Side-chain variants of a minibinder against a YlxR domain-containing protein

The starting design was a 90-residue minibinder that rested three helices against a YlxR domain-containing protein from the Terrabacteria group.

Target sequence: MAEQKRQRTCIVCRTTDTKNSLLRLVRNPEGEICFDPTGKMNGRGAYVCSVACLEKALSSKRLDSALRTTVSDEDRERIVQQLRASLSHEE

Starting design: NFFIEKIIDKLIKIFIKLANKLDKEFEYLKKKGIKSSKILKKLRKKIDKLIDKATKAYLKANKKQKEIIQNIIDFLDGIDSEIIKILDQN

Computed backbone of the complex, before any changes:
């Protein structure tokens, strides 16, 4: 398998950047949708360039399309809480 | 379980071969300038099916195998991200 360091595209504004420069949402192998502050969680990823774009993705079907699954209200609430927790620990 | 681990090893080899084939299919389309929504959506479907199969194998895999399978999923995610960008320009 070729070692590809392909960039990722924000699912909202379509800005392209390195995988590590973007915020990652993950569909883990168990099917749960989570915010991934480290970028190292296992599963299929969807990327946004900012918190503003994350909020827009949560209010639309763009996240569902990017992750190829239905993103429930419970999933969306979990992502918000995980984002808040991550921001609180950045002091 | 040794039997399950041997099956997953064989599946990993198949996943790598298929992932490389999908990468070559996409690179060929880019070189020829083919931006057909129908063709690209069909390729996305192939990528999605391979990711689904890899994810099922991941759940049964040992720790070393899980790392390899995740690298395959990340590789496929990268191809899919580029396809989505092209489709949005159509």
């Amino acid at each position: 398998m070729a070692e590809q360091k392909r960039q990722r595209t924000c699912i909202v504004c379509r800005t392209t950047d390195t995988k590590n420069s973007l915020l990652r949402l993950v569909r883990n192998p168990e099917g749960e949708i989570c915010f991934d502050p480290t970028g190292k969680m296992n599963g299929r990823g969807a990327y946004v360039c900012s918190v503003a774009c994350l909020e827009k993705a949560l209010s639309s079907k763009r996240l569902d399309s990017a992750l190829r699954t239905t993103v429930s209200d419970e999933d969306r609430e979990r992502i918000v809480q995980q984002l808040r927790a991550s921001l609180s620990h950045e002091e | 379980n040794f039997f399950i681990e041997k099956i997953i090893d064989k599946l990993i080899k198949i996943f790598i071969k298929l992932a490389n084939k999908l990468d070559k299919e996409f690179e060929y389309l880019k070189k020829k300038g083919i931006k057909s929504s129908k063709i690209l959506k069909k390729l996305r479907k192939k990528i999605d099916k391979l990711i689904d199969k890899a994810t099922k194998a991941y759940l049964k895999a040992n720790k070393k195998q899980k790392e390899i399978i995740q690298n395959i999923i990340d590789f496929l995610d990268g191809i899919d991200s580029e396809i989505i960008k092209i489709l949005d320009q159509n």

Helix 1 lay beside target M1 and R6, helix 2 crossed target P29, N42, R44 and R68, and helix 3 presented a row of acidic side chains to a surface rich in arginine. All structures and effects on binding described here were computational predictions, not measurements. Each trial was compared with the best design so far, termed the reference.

The first trial combined L59V+D77A. Binder L59 had touched target P29, while D77 had formed a salt bridge with target R44 and a hydrogen bond to the G45 backbone. Basically, the pair pushed predicted binding sharply downward. No reliable complex emerged; the lost carboxylate was a plausible cause, although neither mutation was tested alone.

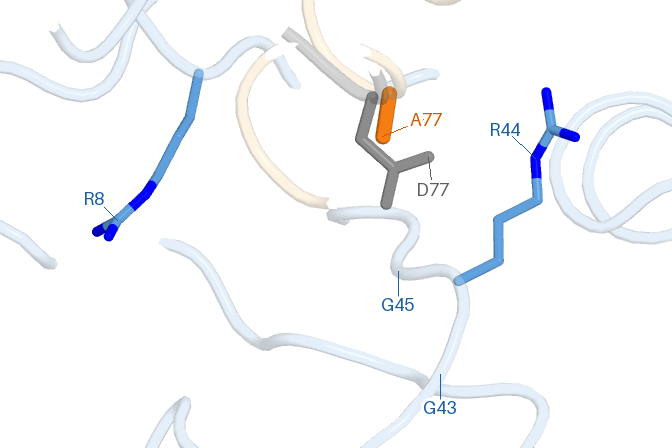
D77A, with the old side chain in gray, the new in orange, and target R8, G43, R44 and G45 in blue. Each close-up shows one of several predicted models, with close polar atoms joined by dashes; the description keeps to bonds found in a majority of the models.

The second trial, D48S, replaced an aspartate that bridged target R44 and R68. Predicted affinity turned out far lower. The binder could not be placed with confidence, suggesting that a neutral hydroxyl was no substitute for negative charge between these arginines.

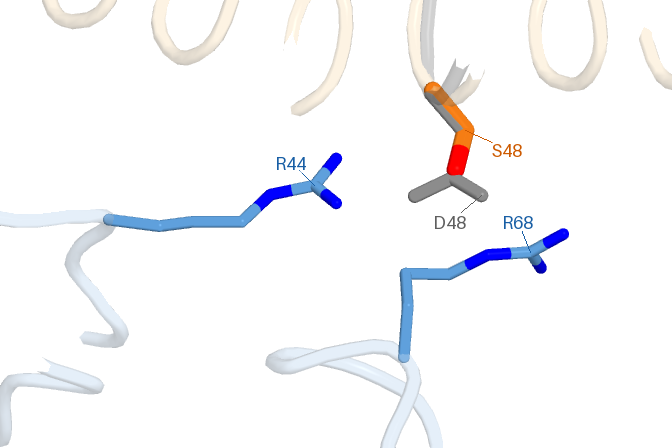
D48S, laid onto the reference pose, with target R44 and R68.

In the third trial, D77E lengthened the acid that engaged target R44 and G45. The modelled binder was comparable to the reference. The glutamate kept the G45 backbone bond, exchanged target R44 for R24 and hydrogen-bonded to target Y47, so the site apparently accommodated either acid. Aspartate was retained.

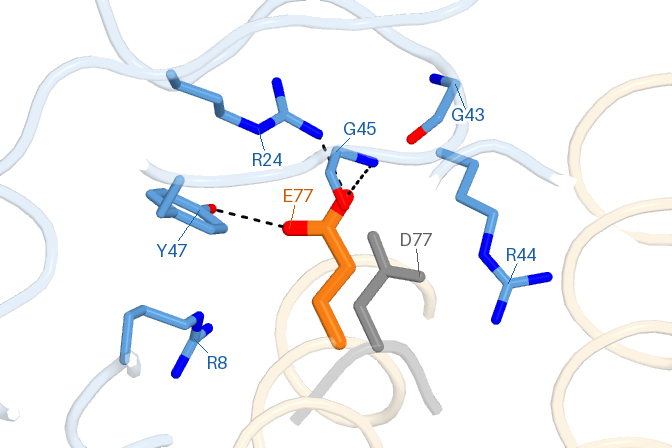
D77E among target R24, R44, G45 and Y47.

The fourth trial, S81L, replaced a serine hydrogen-bonded to the backbone of target T9. Relative to the reference, the variant was predicted to bind far worse. It had no dependable placement, perhaps because leucine lacked the hydroxyl and was too bulky so near the target's main chain.

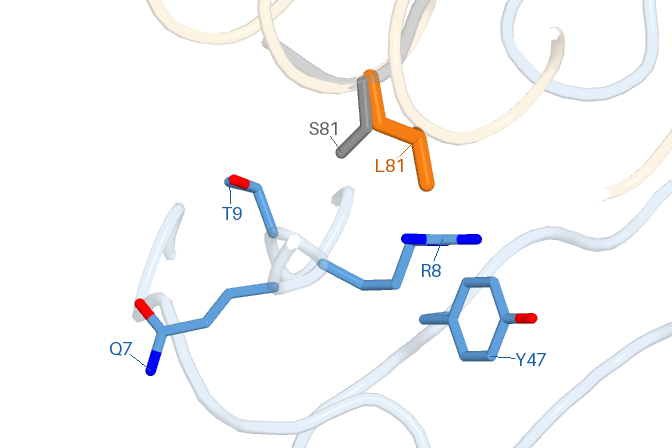
S81L, laid onto the reference pose, with target Q7, R8, T9 and Y47.

The fifth trial evaluated D88A, at an aspartate that lay against target R14 in a salt bridge. The mutation greatly helped computed binding and was carried forward. Alanine still touched R14, while binder S81 gained contact with target R8 and a backbone hydrogen bond to T9. Helix 3 may have seated better, although the contacts did not fully explain so large a gain.

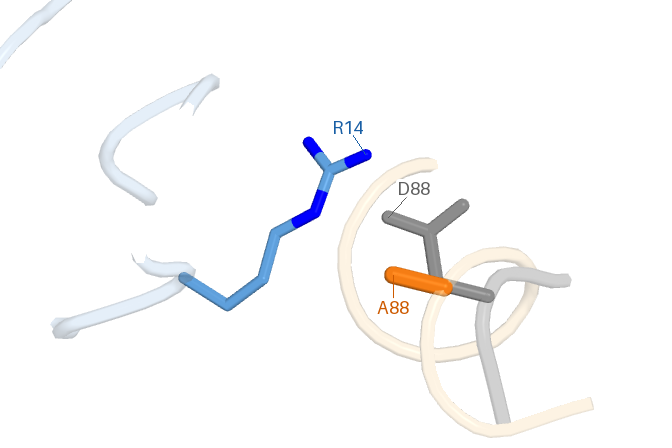
D88A beside target R14.

In the sixth trial, T55A shortened a helix 2 residue resting on target P29. In terms of predicted binding, the variant was superior to the reference and replaced it. Alanine kept the P29 contact and added a backbone hydrogen bond to target N42, although binder Y58 lost its own bond to N42 and its contact with P29. The smaller side chain probably let the helix approach the target's loops more closely.

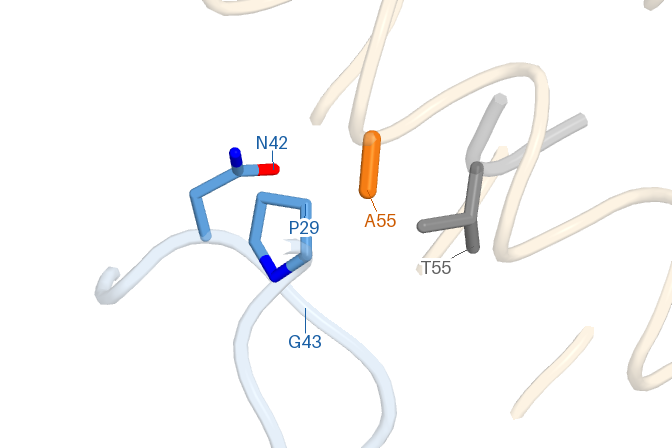
T55A with target P29, N42 and G43.

The seventh trial, Y58S, removed an aromatic ring that still leaned on target N42. This pushed predicted binding downward. Serine made no persistent contact with the target, implying that the ring had supplied useful packing even without its hydrogen bond.

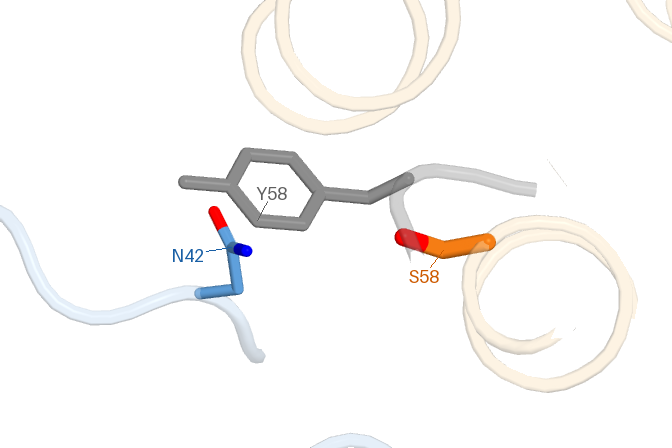
Y58S beside target N42.

The eighth trial introduced K41E+N71K. Binder K41 had only grazed target R68, and N71 had brushed target M1 and Q4. Computed affinity turned out higher, and both mutations entered the reference. E41 formed a salt bridge with R68, which binder D48 relinquished, whereas K71 remained at the margin of M1. Charge reversal beside an arginine seemed the likelier cause, but the two effects were not separated.

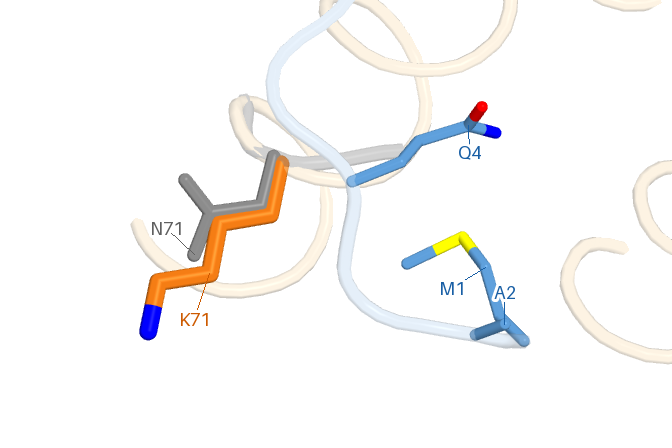
N71K with target M1, A2 and Q4.

The ninth trial, A55H, placed a ring where alanine met target P29 and N42. The resulting binder was predicted to be much weaker than the reference. Histidine still touched P29, but the backbone bond to N42 disappeared, as did the salt bridge from binder D74 to target R8. Its bulk presumably displaced the helix, at a cost that a new bridge from binder D52 to target R27 did not repay.

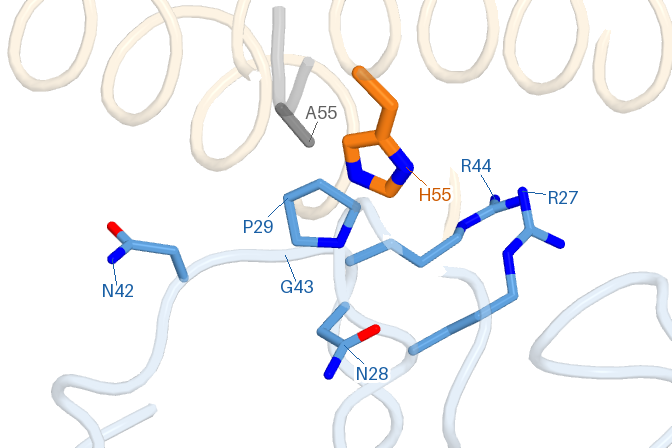
A55H among target R27, P29, N42 and G43.

The tenth trial paired E27F+I73E. Binder E27 had formed a salt bridge with target R6, and I73 had scarcely reached target N42 and G43. Against the reference, modelled binding was far worse. No trustworthy arrangement was obtained; the lost ion pair, a charge at a possibly buried position, or both could have been responsible.

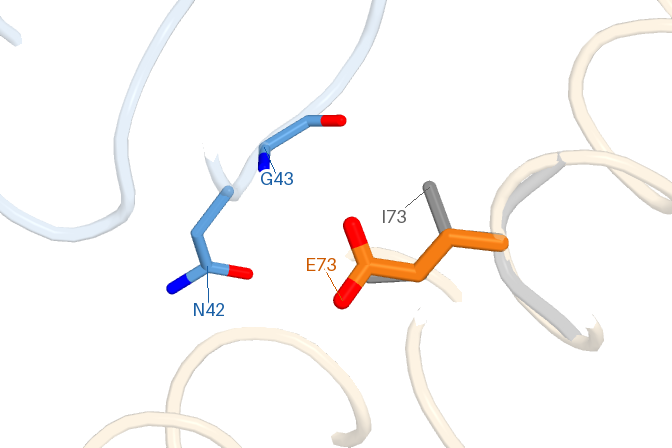
I73E, laid onto the reference pose, with target N42 and G43.

The eleventh trial evaluated S81D+K85A. Binder S81 had contacted target R8 and the T9 backbone, while K85 had lain across target T9 and T16. Together the mutations badly hurt predicted binding. D81 kept the serine's contacts and added a salt bridge to R8, but A85 had no steady partner, and binder D74 and E27 lost their bridges to target R8 and R6, respectively. The new acid may have competed for R8, though the missing lysine could equally have mattered.

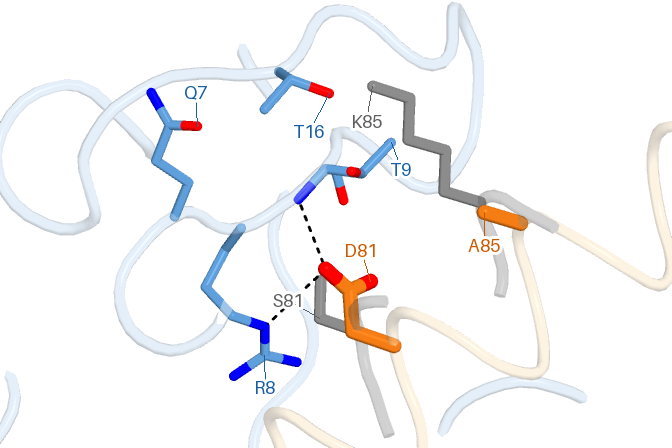
S81D+K85A with target Q7, R8, T9 and T16.

The twelfth trial, A55L, put a larger aliphatic side chain in place of the alanine at target P29 and N42. In modelled binding, this made the design far inferior to the reference. Leucine touched target P29 and G43 but lost the backbone bond to N42, and the wider interface shifted as it had with histidine. The same response to chemically different residues pointed to size as the constraint.

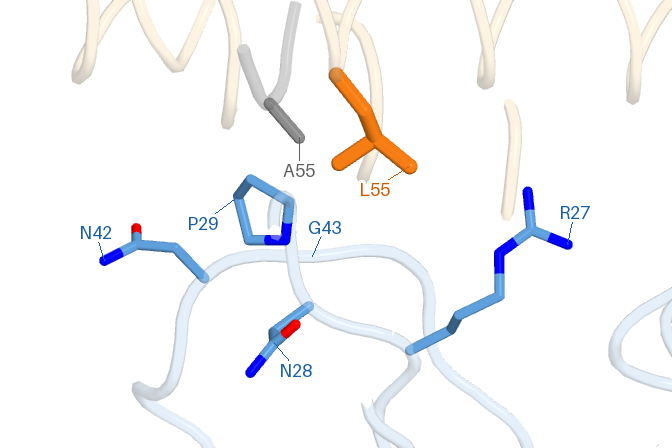
A55L among target R27, P29, N42 and G43.

The thirteenth trial, F26M, altered a phenylalanine in glancing contact with target R6. Predicted binding essentially did not move, and the reference stood. Methionine was equally peripheral, suggesting that neither side chain contributed much to the interface.

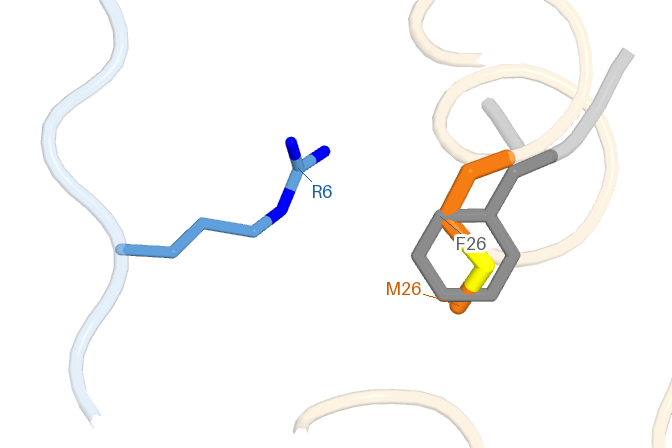
F26M beside target R6.

The fourteenth trial combined E41I+D74E. Binder E41 had paired with target R68, and D74 with target R8 and K19. Expected affinity came out lower. I41 made no lasting contact, and E74 kept the backbone hydrogen bond to R8 but not the salt bridges. Lost charge pairing probably explained the decline, although it could not be apportioned between the sites.

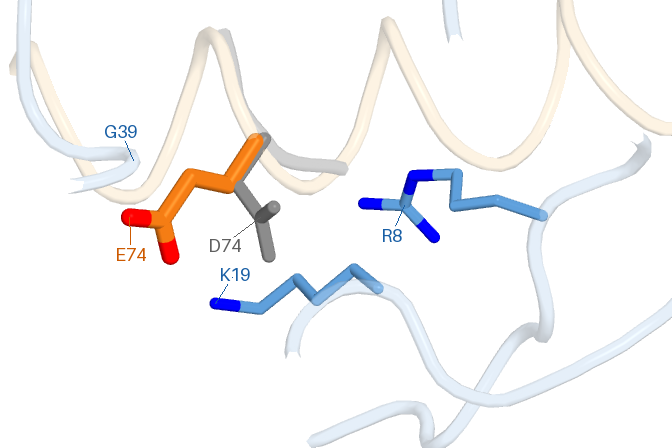
D74E with target R8, K19 and G39.

The fifteenth trial, D80M, replaced an aspartate paired with target R44. The binder carrying it was computed to be far weaker than the reference. Its position on the target became uncertain, consistent with a need for negative charge at R44, as D48S had also suggested.

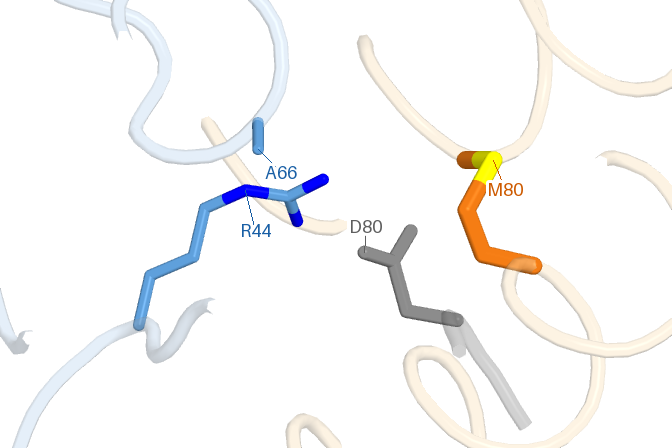
D80M with target R44 and A66.

The sixteenth trial, N20D, changed an asparagine that lay against target M1 and hydrogen-bonded to its backbone. Relative to the reference, the variant was predicted to bind about the same, and it was not adopted. Aspartate only skimmed M1, so the bond to this probably flexible terminus appeared dispensable.

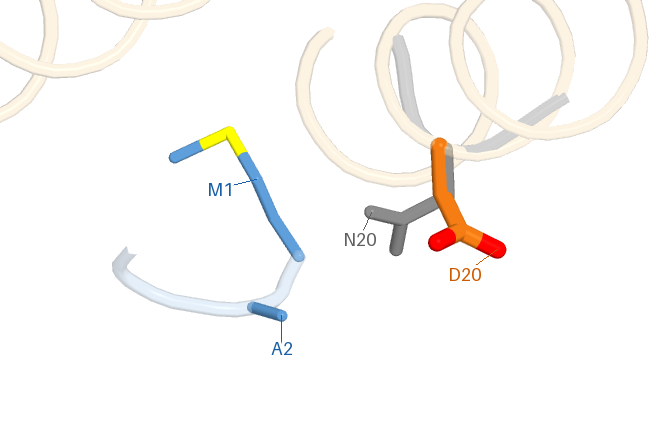
N20D with target M1 and A2.

The best design overall carried K41E+T55A+N71K+D88A. Its interface was modelled with confidence, and it was predicted to bind far better than the starting design.

Final design: NFFIEKIIDKLIKIFIKLANKLDKEFEYLKKKGIKSSKILEKLRKKIDKLIDKAAKAYLKANKKQKEIIQKIIDFLDGIDSEIIKILAQN

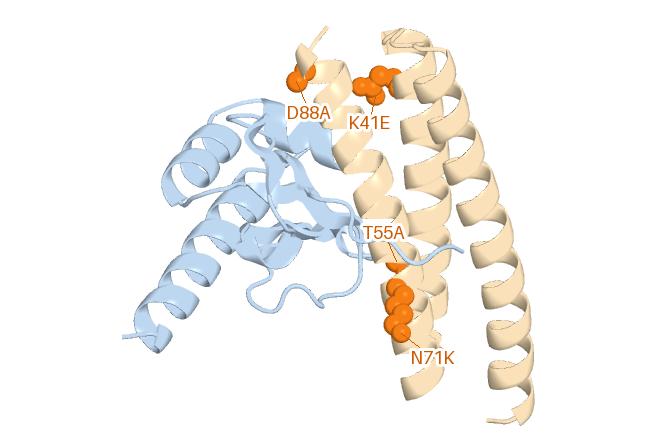
The final complex, with the target in pale blue, the binder in pale orange and the side chains that differ from the start as orange spheres.

Taken together, the predictions favored a binder that met this basic surface with precisely placed acids. Binder D48 and D80, both facing target R44, had the clearest support, and position 77 accepted aspartate or glutamate. Binder E27, E41 and D74 also paired with basic target residues, although their evidence came only from combined mutations. An available salt bridge was not always an advantage, since alanine was strongly preferred to aspartate at binder position 88, opposite target R14.

The predictions also favored small residues where the binder approached the target closely, namely alanine at 55 and serine at 81, together with tyrosine at 58 against target N42. Binder positions 20 and 26 tolerated the substitutions tried. The changes to avoid were added bulk at 55 or 81, loss of the ring at 58, and neutral replacements for the acids around target R44.